User: The target is a thioesterase domain-containing protein from Pseudomonadota.

Target sequence: MSDIVNEVSKKGFIKHIGGIEFKKISENNFEFQSKVQNFNLNSAGISHGGYIAAILDNGMGSAAHRVIDDGKRCVTISLDIKFIGGSKENDILIGKVVTTKRTKTLVFVKADLFHAENIIATASGIWKII

Starting minibinder: SSEAARRKAYFLGSYGSSIEELIEDLEDIVEDYEERRRNGEDEDLEEAERDLEALRQALELAEEAEELGLTFDEWARRQGFRR

Here is the predicted structure of the unmutated complex.
């Protein structure tokens, strides 16, 4: 069963960089998608590292939020990104997200970001439940 | 890096407010780093070891602060983060 639970994050900061589409795949597995647009590029015509970081933060944070209790929020404590490959305007970037551990106050998350079969970035992070 | 790890501990504690919660969070983070090491998930083993050692040291200092009855704010001032 392919679940499309929540769609587009279009509020606040992420709206201004084009938003993401987000879906739950299974209990601890999520996916997000972003299409690279002209305003996401650096001066060399390749996707900006800040854009990559923003969609990873939003997608991983959305996954963390889905595994915590109702009525609670979470905040990013740590986000470690390795930038591996470039991407260009009109590329469809797909983030594969895993919530690897949930404790009383933290959610640990990993993600890999792809364009087609090429890895663009990998990330790990920690979210605090508040 | 060890300074980055210390900063992470401070930032983490600022949301939790108590030394006891900081200790719990640091224990969880240390365990996560140890698990990554056991699973061969670290690309830069020297950096990973330094980060883990810094986190363990931060945990030890938080445990000492708890034993002394210090609040998070008092701990943070001793670490040089706040007034």
């Amino acid at each position: 069963m392919s679940d499309i639970v929540n769609e587009v994050s279009k509020k606040g900061f992420i709206k201004h960089i084009g938003g993401i589409e987000f879906k739950k795949i299974s209990e601890n597995n999520f996916e997000f998608q972003s299409k690279v647009q002209n305003f996401n590029l650096n001066s060399a015509g390749i996707s900006h590292g800040g854009y990559i970081a923003a969609i990873l933060d939003n997608g991983m944070g959305s996954a963390a939020h889905r595994v915590i209790d109702d009525g609670k929020r979470c905040v990013t404590i740590s986000l470690d990104i390795k930038f591996i490959g470039g991407s260009k305007e009109n590329d469809i970037l797909i983030g594969k997200v895993v919530t690897t551990k949930r404790t009383k106050t933290l959610v640990f998350v990993k993600a890999d970001l792809f364009h087609a079969e090429n890895i663009i970035a990998t990330a790990s992070g920690i979210w605090k439940i508040i | 890096s060890s300074e980055a790890a210390r900063r992470k501990a401070y930032f983490l504690g600022s949301y939790g407010s108590s030394i006891e919660e900081l200790i719990e969070d640091l224990e969880d983070i240390v365990e996560d780093y140890e698990e990554r090491r056991r699973n061969g998930e670290d690309e830069d083993l020297e950096e990973a070891e330094r980060d883990l050692e810094a986190l363990r040291q931060a945990l030890e200092l938080a445990e000492e602060a708890e034993e002394l009855g210090l609040t998070f704010d008092e701990w943070a001032r001793r670490q040089g983060f706040r007034r």

Advisor: All structures and binding outcomes here are predictions, with no experiments behind them.

User: Tell me whether D28L+E35L leaves the binder binding better or worse than the starting design.

Advisor: Neither; predicted binding is about equal, so the start remains the running best. In the binder's second helix, Leu28 gives up aspartate's hydrogen bond to target Thr103 and packs against Thr103 and Leu106, while Leu35 loses a salt bridge to target Lys101. New hydrogen bonds from binder Tyr33 to target Ser78 and Asp80 may compensate.

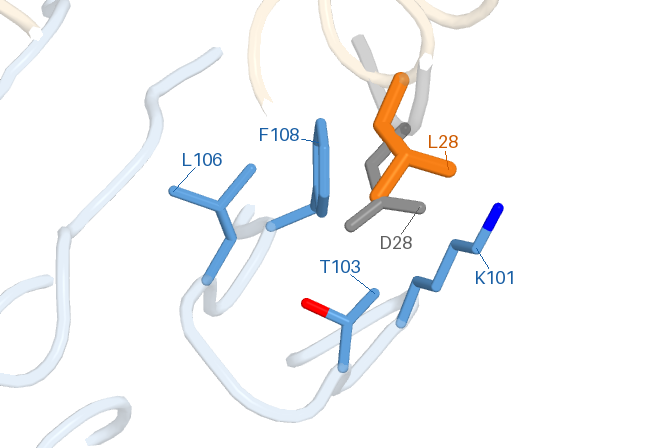
D28L, with the old side chain gray, the new one orange, and target Lys101, Thr103, Leu106 and Phe108 blue. Dashes in these pictures mark polar contacts in a single prediction; the text goes by what most predictions agree on, which may be fewer bonds.

User: Compared with the running best, does D25P improve binding?

Advisor: No, predicted binding declines. Binder Asp25, in the second helix, hydrogen-bonds to target Thr105, rests against Leu106 and pairs with Lys128. The proline variant has no reliable placement, plausibly because proline removes those polar contacts and strains the helix.

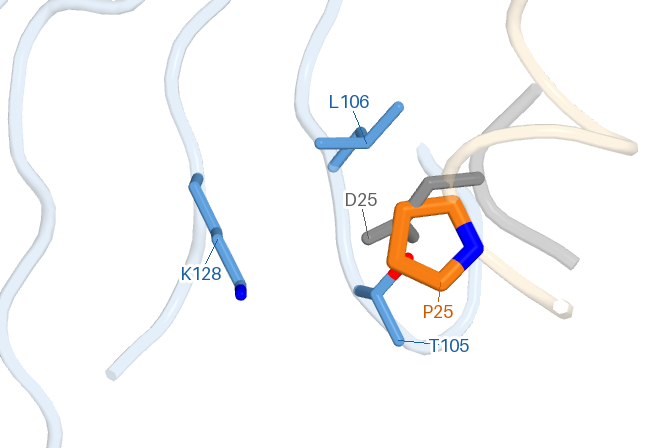
D25P beside target Thr105, Leu106 and Lys128.

User: What's the likely effect of D28H?

Advisor: Likely a gain in binding, and this becomes the running best. Histidine keeps the packing against target Thr103 and Phe108 but hydrogen-bonds to Lys101 instead of Thr103. Its ring may suit this partly aromatic, partly polar patch. Binder Glu31 and Arg36 also gain salt bridges to target Lys101 and Asp80, respectively, while binder Glu24 loses one to target Lys104.

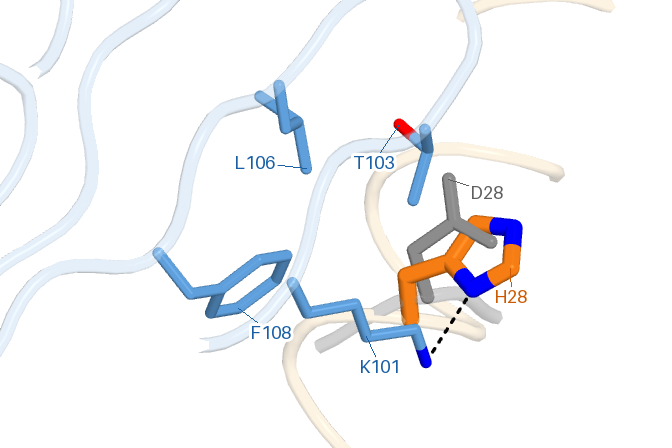
D28H among target Lys101, Thr103, Leu106 and Phe108.

User: Does E21Y leave binding better or worse than the running best?

Advisor: Worse, by prediction. Glu21, in the binder's second helix, lies against target Thr105 and forms a salt bridge with Lys128. Tyrosine cannot supply that charge, which may be why the variant finds no convincing bound position.

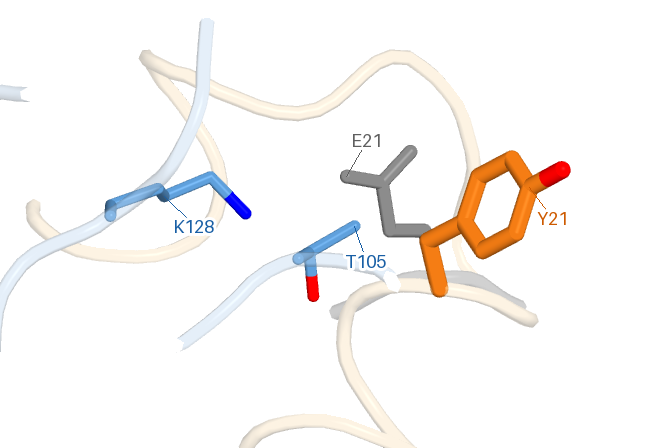
E21Y near target Thr105 and Lys128.

User: Does H28Y+I29N improve on the running best?

Advisor: No, predicted binding falls sharply, and the binder's placement is uncertain. The changes replace the histidine bonded to target Lys101 and the neighbouring isoleucine that sits on target Leu106 and Ile126. Polar asparagine probably suits that hydrophobic patch poorly, though neither change is tested alone.

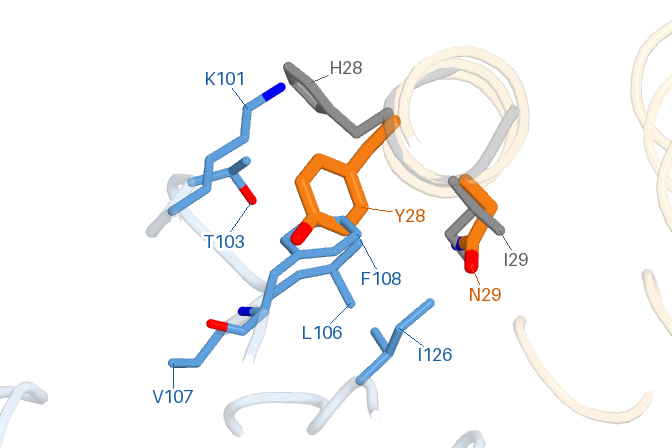
H28Y+I29N laid onto the earlier pose, with target Lys101, Leu106, Phe108 and Ile126.

User: What's the likely effect of Y15Q?

Advisor: Likely a loss in binding. From a binder loop, Tyr15 spans target Val75, Ile77, Lys128 and Ile130. Glutamine reaches only Val75 and Lys128, suggesting that a broad ring covers this largely nonpolar surface better.

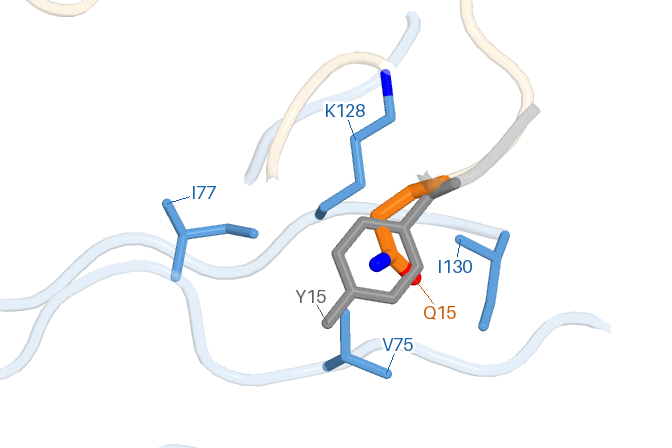
Y15Q against target Val75, Ile77, Lys128 and Ile130.

User: Tell me whether R36E makes binding better or worse.

Advisor: Far worse in the prediction, with no dependable bound arrangement. Arg36, on the binder's second helix, forms a salt bridge with target Asp80. Reversing its charge probably turns that attraction into repulsion.

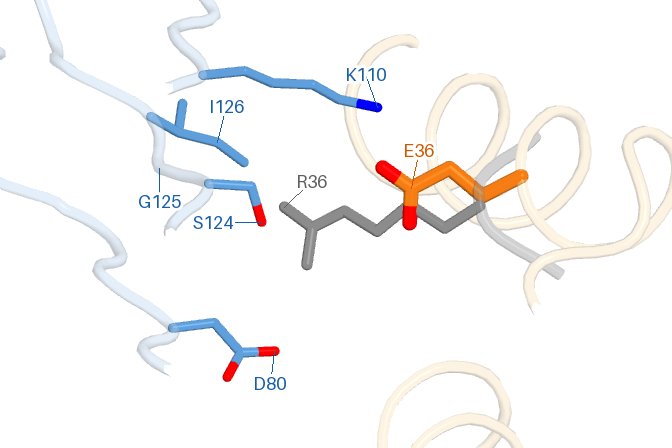
R36E with target Asp80, Lys110, Ser124 and Ile126.

User: Compared with the running best, does R36Y+E41Q improve binding?

Advisor: No, computed binding drops steeply, and the variant cannot be placed reliably. Two salt bridges lose their binder partners: Arg36 to target Asp80, and loop residue Glu41 to target Lys110. Neutral replacements presumably cannot match those pairings, but each change's share is unknown.

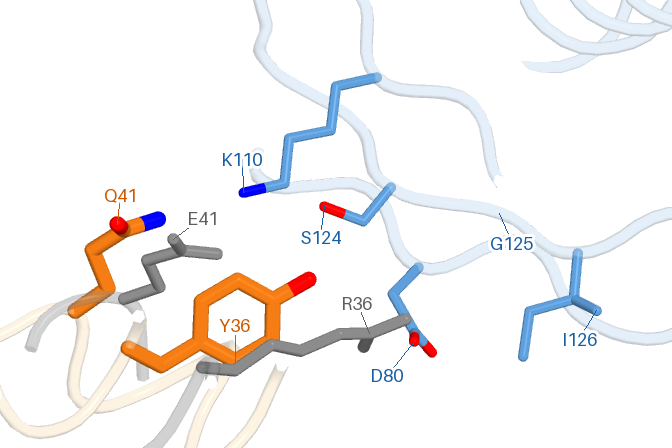
R36Y+E41Q laid onto the earlier pose, near target Asp80, Lys110 and Ser124.

User: What's the likely effect of F11W?

Advisor: Likely no real change, so the binder keeps Phe11. This first-helix residue packs against target Ile77, whereas tryptophan only grazes Thr76 and Ile77. The larger ring appears to add no useful packing.

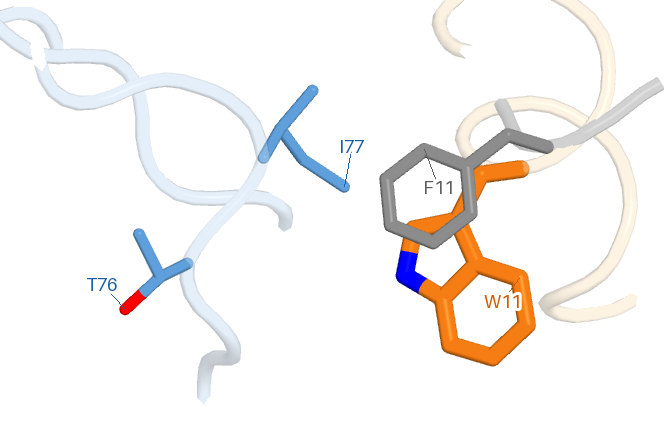
F11W beside target Thr76 and Ile77.

User: Does L55W leave binding better or worse than the running best?

Advisor: Better, as modelled, and Trp55 joins His28 in the running best. Leu55, in the binder's third helix, has no lasting target contact, and tryptophan just brushes target Ile77. Elsewhere, binder Leu12 gains a backbone hydrogen bond to target Lys128, binder Glu43 meets target Thr122, and binder Arg36 trades its bridge to target Asp80 for a hydrogen bond to Ser124. Binder Tyr15 loses some packing. The benefit may be indirect, through a shift in how the binder sits.

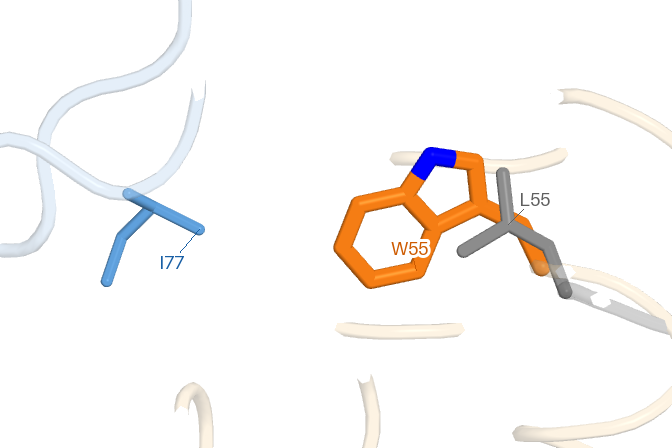
L55W near target Ile77.

User: Does E21Y+E43Q improve on that running best?

Advisor: No, predicted binding is much weaker. Binder Tyr21 loses glutamate's contacts with target Thr105 and Lys128. In the binder loop, Glu43 lies against target Lys82 and Thr122, while glutamine only skims Lys82. The earlier loss with E21Y alone suggests it contributes here too.

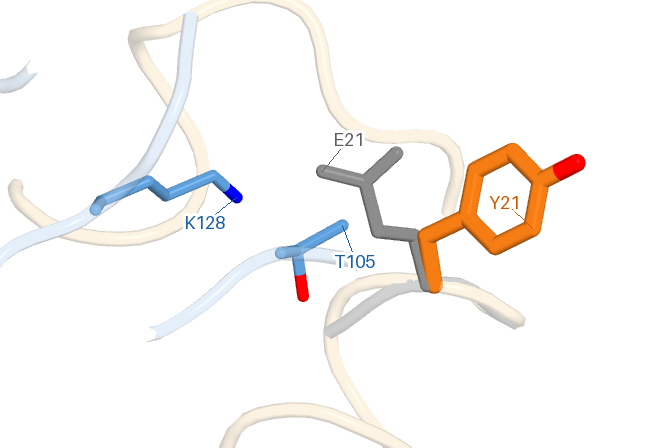
E21Y with target Thr105 and Lys128.

User: What's the likely effect of L12E+R36I?

Advisor: Likely a large loss in binding, with no trustworthy placement. In the binder's first helix, a charge replaces the leucine resting on hydrophobic target Ile77, and isoleucine cannot reproduce arginine's hydrogen bond to target Ser124. Either or both could be responsible.

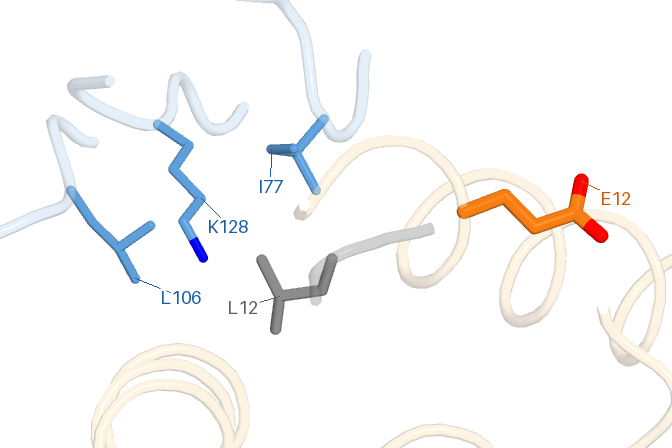
L12E laid onto the earlier pose, beside target Ile77, Leu106 and Lys128.

User: Tell me whether E24Q+R36I makes binding better or worse.

Advisor: Far worse, by prediction. Neither new second-helix residue keeps a stable target contact. Binder Glu24 only grazes target Lys104 in the running best, so losing arginine's bond to target Ser124 seems the likelier cause, though it is not isolated. The bridge from binder Glu41 to target Lys110 also disappears, while one forms from binder Asp44 to target Lys82.

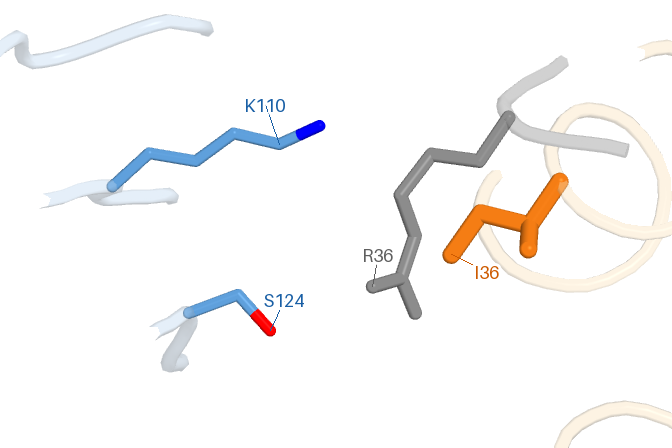
R36I near target Lys110 and Ser124.

User: Compared with the running best, does D42F+E43L improve binding?

Advisor: Yes, predicted binding improves, and both loop changes carry forward. Binder position 42 makes no sustained target contact before or after. Leu43 still packs against target Lys82, perhaps along its nonpolar stem, but lacks glutamate's contact with Thr122. These contacts don't explain the gain, and neither change can be credited alone.

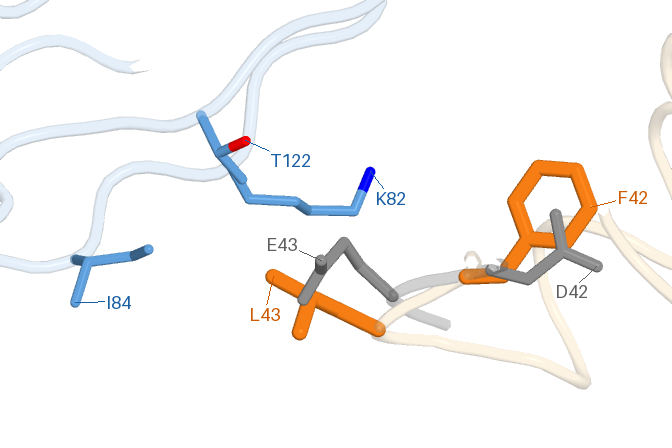
D42F+E43L with target Lys82, Ile84 and Thr122.

User: What's the likely effect of D25Y+D44Y?

Advisor: Likely a large loss in binding, with the bound position unresolved. Binder Asp25 engages target Thr105, Leu106 and Lys128, whereas binder loop residue Asp44 hardly reaches target Lys82. A bulky neutral ring at position 25 is the more plausible cause, although the pair leaves that open.

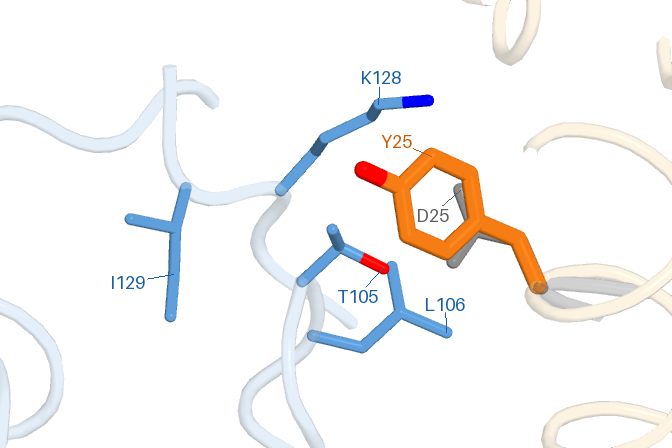
D25Y laid onto the earlier pose, among target Thr105, Leu106 and Lys128.

User: Does E21D leave binding better or worse than the running best?

Advisor: Worse, as computed. Binder Asp21 keeps the negative charge but loses target Thr105 and Lys128, making only glancing contact with Lys104. Aspartate is one carbon shorter than glutamate, so reach appears to matter as well as charge.

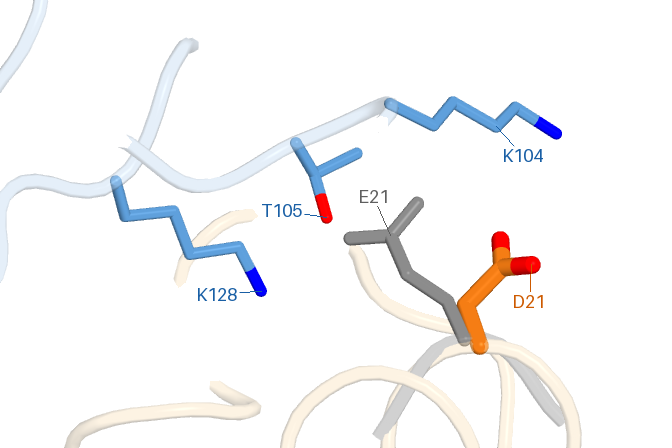
E21D beside target Lys104, Thr105 and Lys128.

User: Does L12W improve on the running best?

Advisor: No, predicted binding declines greatly. Tryptophan keeps contact with target Ile77 and extends to Leu106 and Ile126, but the backbone hydrogen bond to Lys128 is gone. Binder Ile29 also comes away from target Leu106 and Phe108, and binder Arg36 swaps its hydrogen bond to target Ser124 for a bridge to Asp80. The large ring probably crowds out neighbouring interactions.

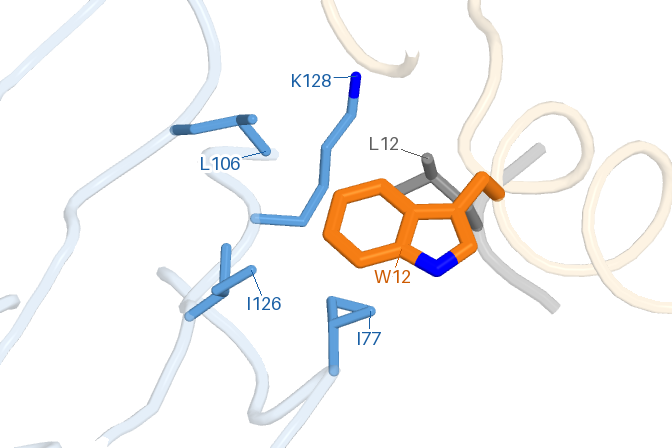
L12W against target Ile77, Leu106, Ile126 and Lys128.

User: What's the likely effect of F11M+D25Q?

Advisor: Likely a large loss in binding. Binder Met11 still meets target Ile77, and binder Gln25 retains the hydrogen bond to target Thr105 and the packing against Leu106. However, target Lys128 loses its salt bridges to both binder positions 21 and 25. That points to the missing charge, without ruling out a cost from methionine.

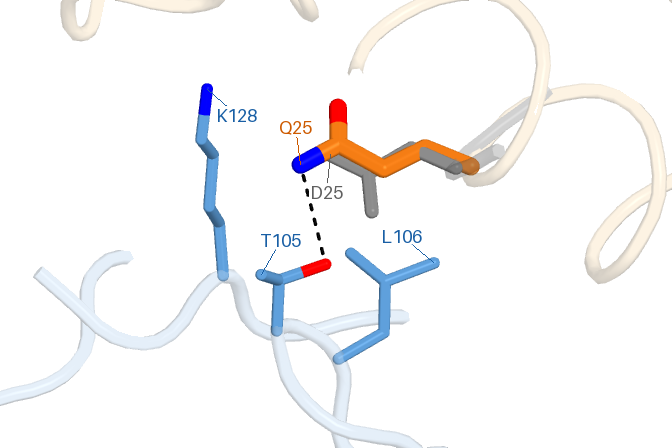
D25Q with target Thr105, Leu106 and Lys128.

User: Tell me whether I29Y+E47W makes binding better or worse.

Advisor: Far worse in the prediction, with no credible bound arrangement. Binder Ile29 nestles among target Leu106, Phe108 and Ile126, where tyrosine may be too large. Tryptophan also removes the third-helix glutamate that pairs with target Lys82, so the two effects cannot be separated.

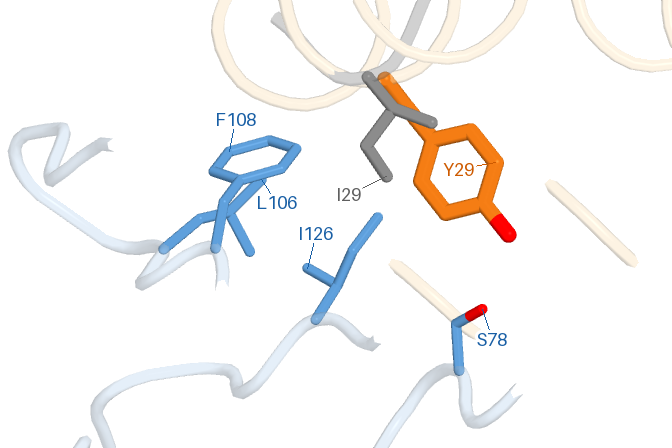
I29Y among target Ser78, Leu106, Phe108 and Ile126.

User: Which design ranks best overall, and what does this target want from a binder?

Advisor: The best carries D28H+D42F+E43L+L55W. Its predicted binding is far better than the start's, and its interface is modelled with confidence.

Final sequence: SSEAARRKAYFLGSYGSSIEELIEDLEHIVEDYEERRRNGEFLDLEEAERDLEAWRQALELAEEAEELGLTFDEWARRQGFRR

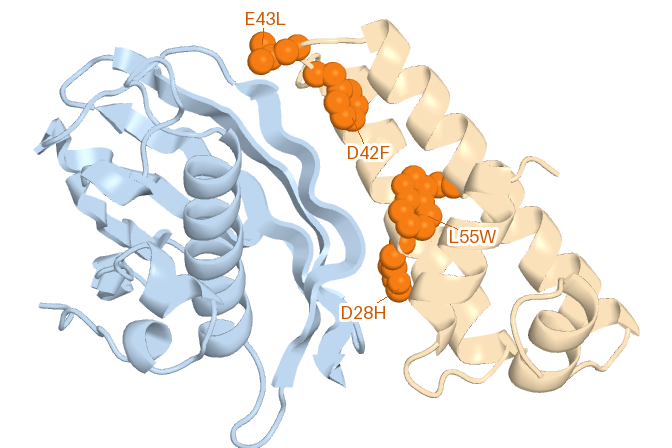
The final complex, with the target pale blue, the binder pale orange and side chains that differ from the start as orange spheres.

The predictions favor a binder that covers the target's hydrophobic strands with well-sized side chains and pairs acids with the surrounding lysines. The second helix carries much of the interface. Binder Glu21 and Asp25 both engage target Lys128, which appears to call for negative charge at both positions and glutamate's length at 21. Binder His28 lies against target Thr103 and Phe108, binder Ile29 supplies a compact hydrophobic group for target Leu106, Phe108 and Ile126, and binder Arg36 offers a long, positive hydrogen-bond donor to target Ser124.

Around that helix, the predictions favor an aromatic residue at binder position 11 and leucine at 12 against target Ile77, with binder Tyr15 over target Val75 and Ile130. Binder Glu41 and Glu47 pair with target Lys110 and Lys82, though neither is tested alone. Binder Trp55 and the Phe42 and Leu43 pair are also favored, for less clear reasons.

The predictions argue against removing the acids around target Lys128, putting proline at binder position 25, reversing the charge at 36, shrinking Tyr15 to glutamine or enlarging Leu12 to tryptophan. Paired changes also caution against neutral residues at binder position 36 and polar or bulky ones at 29.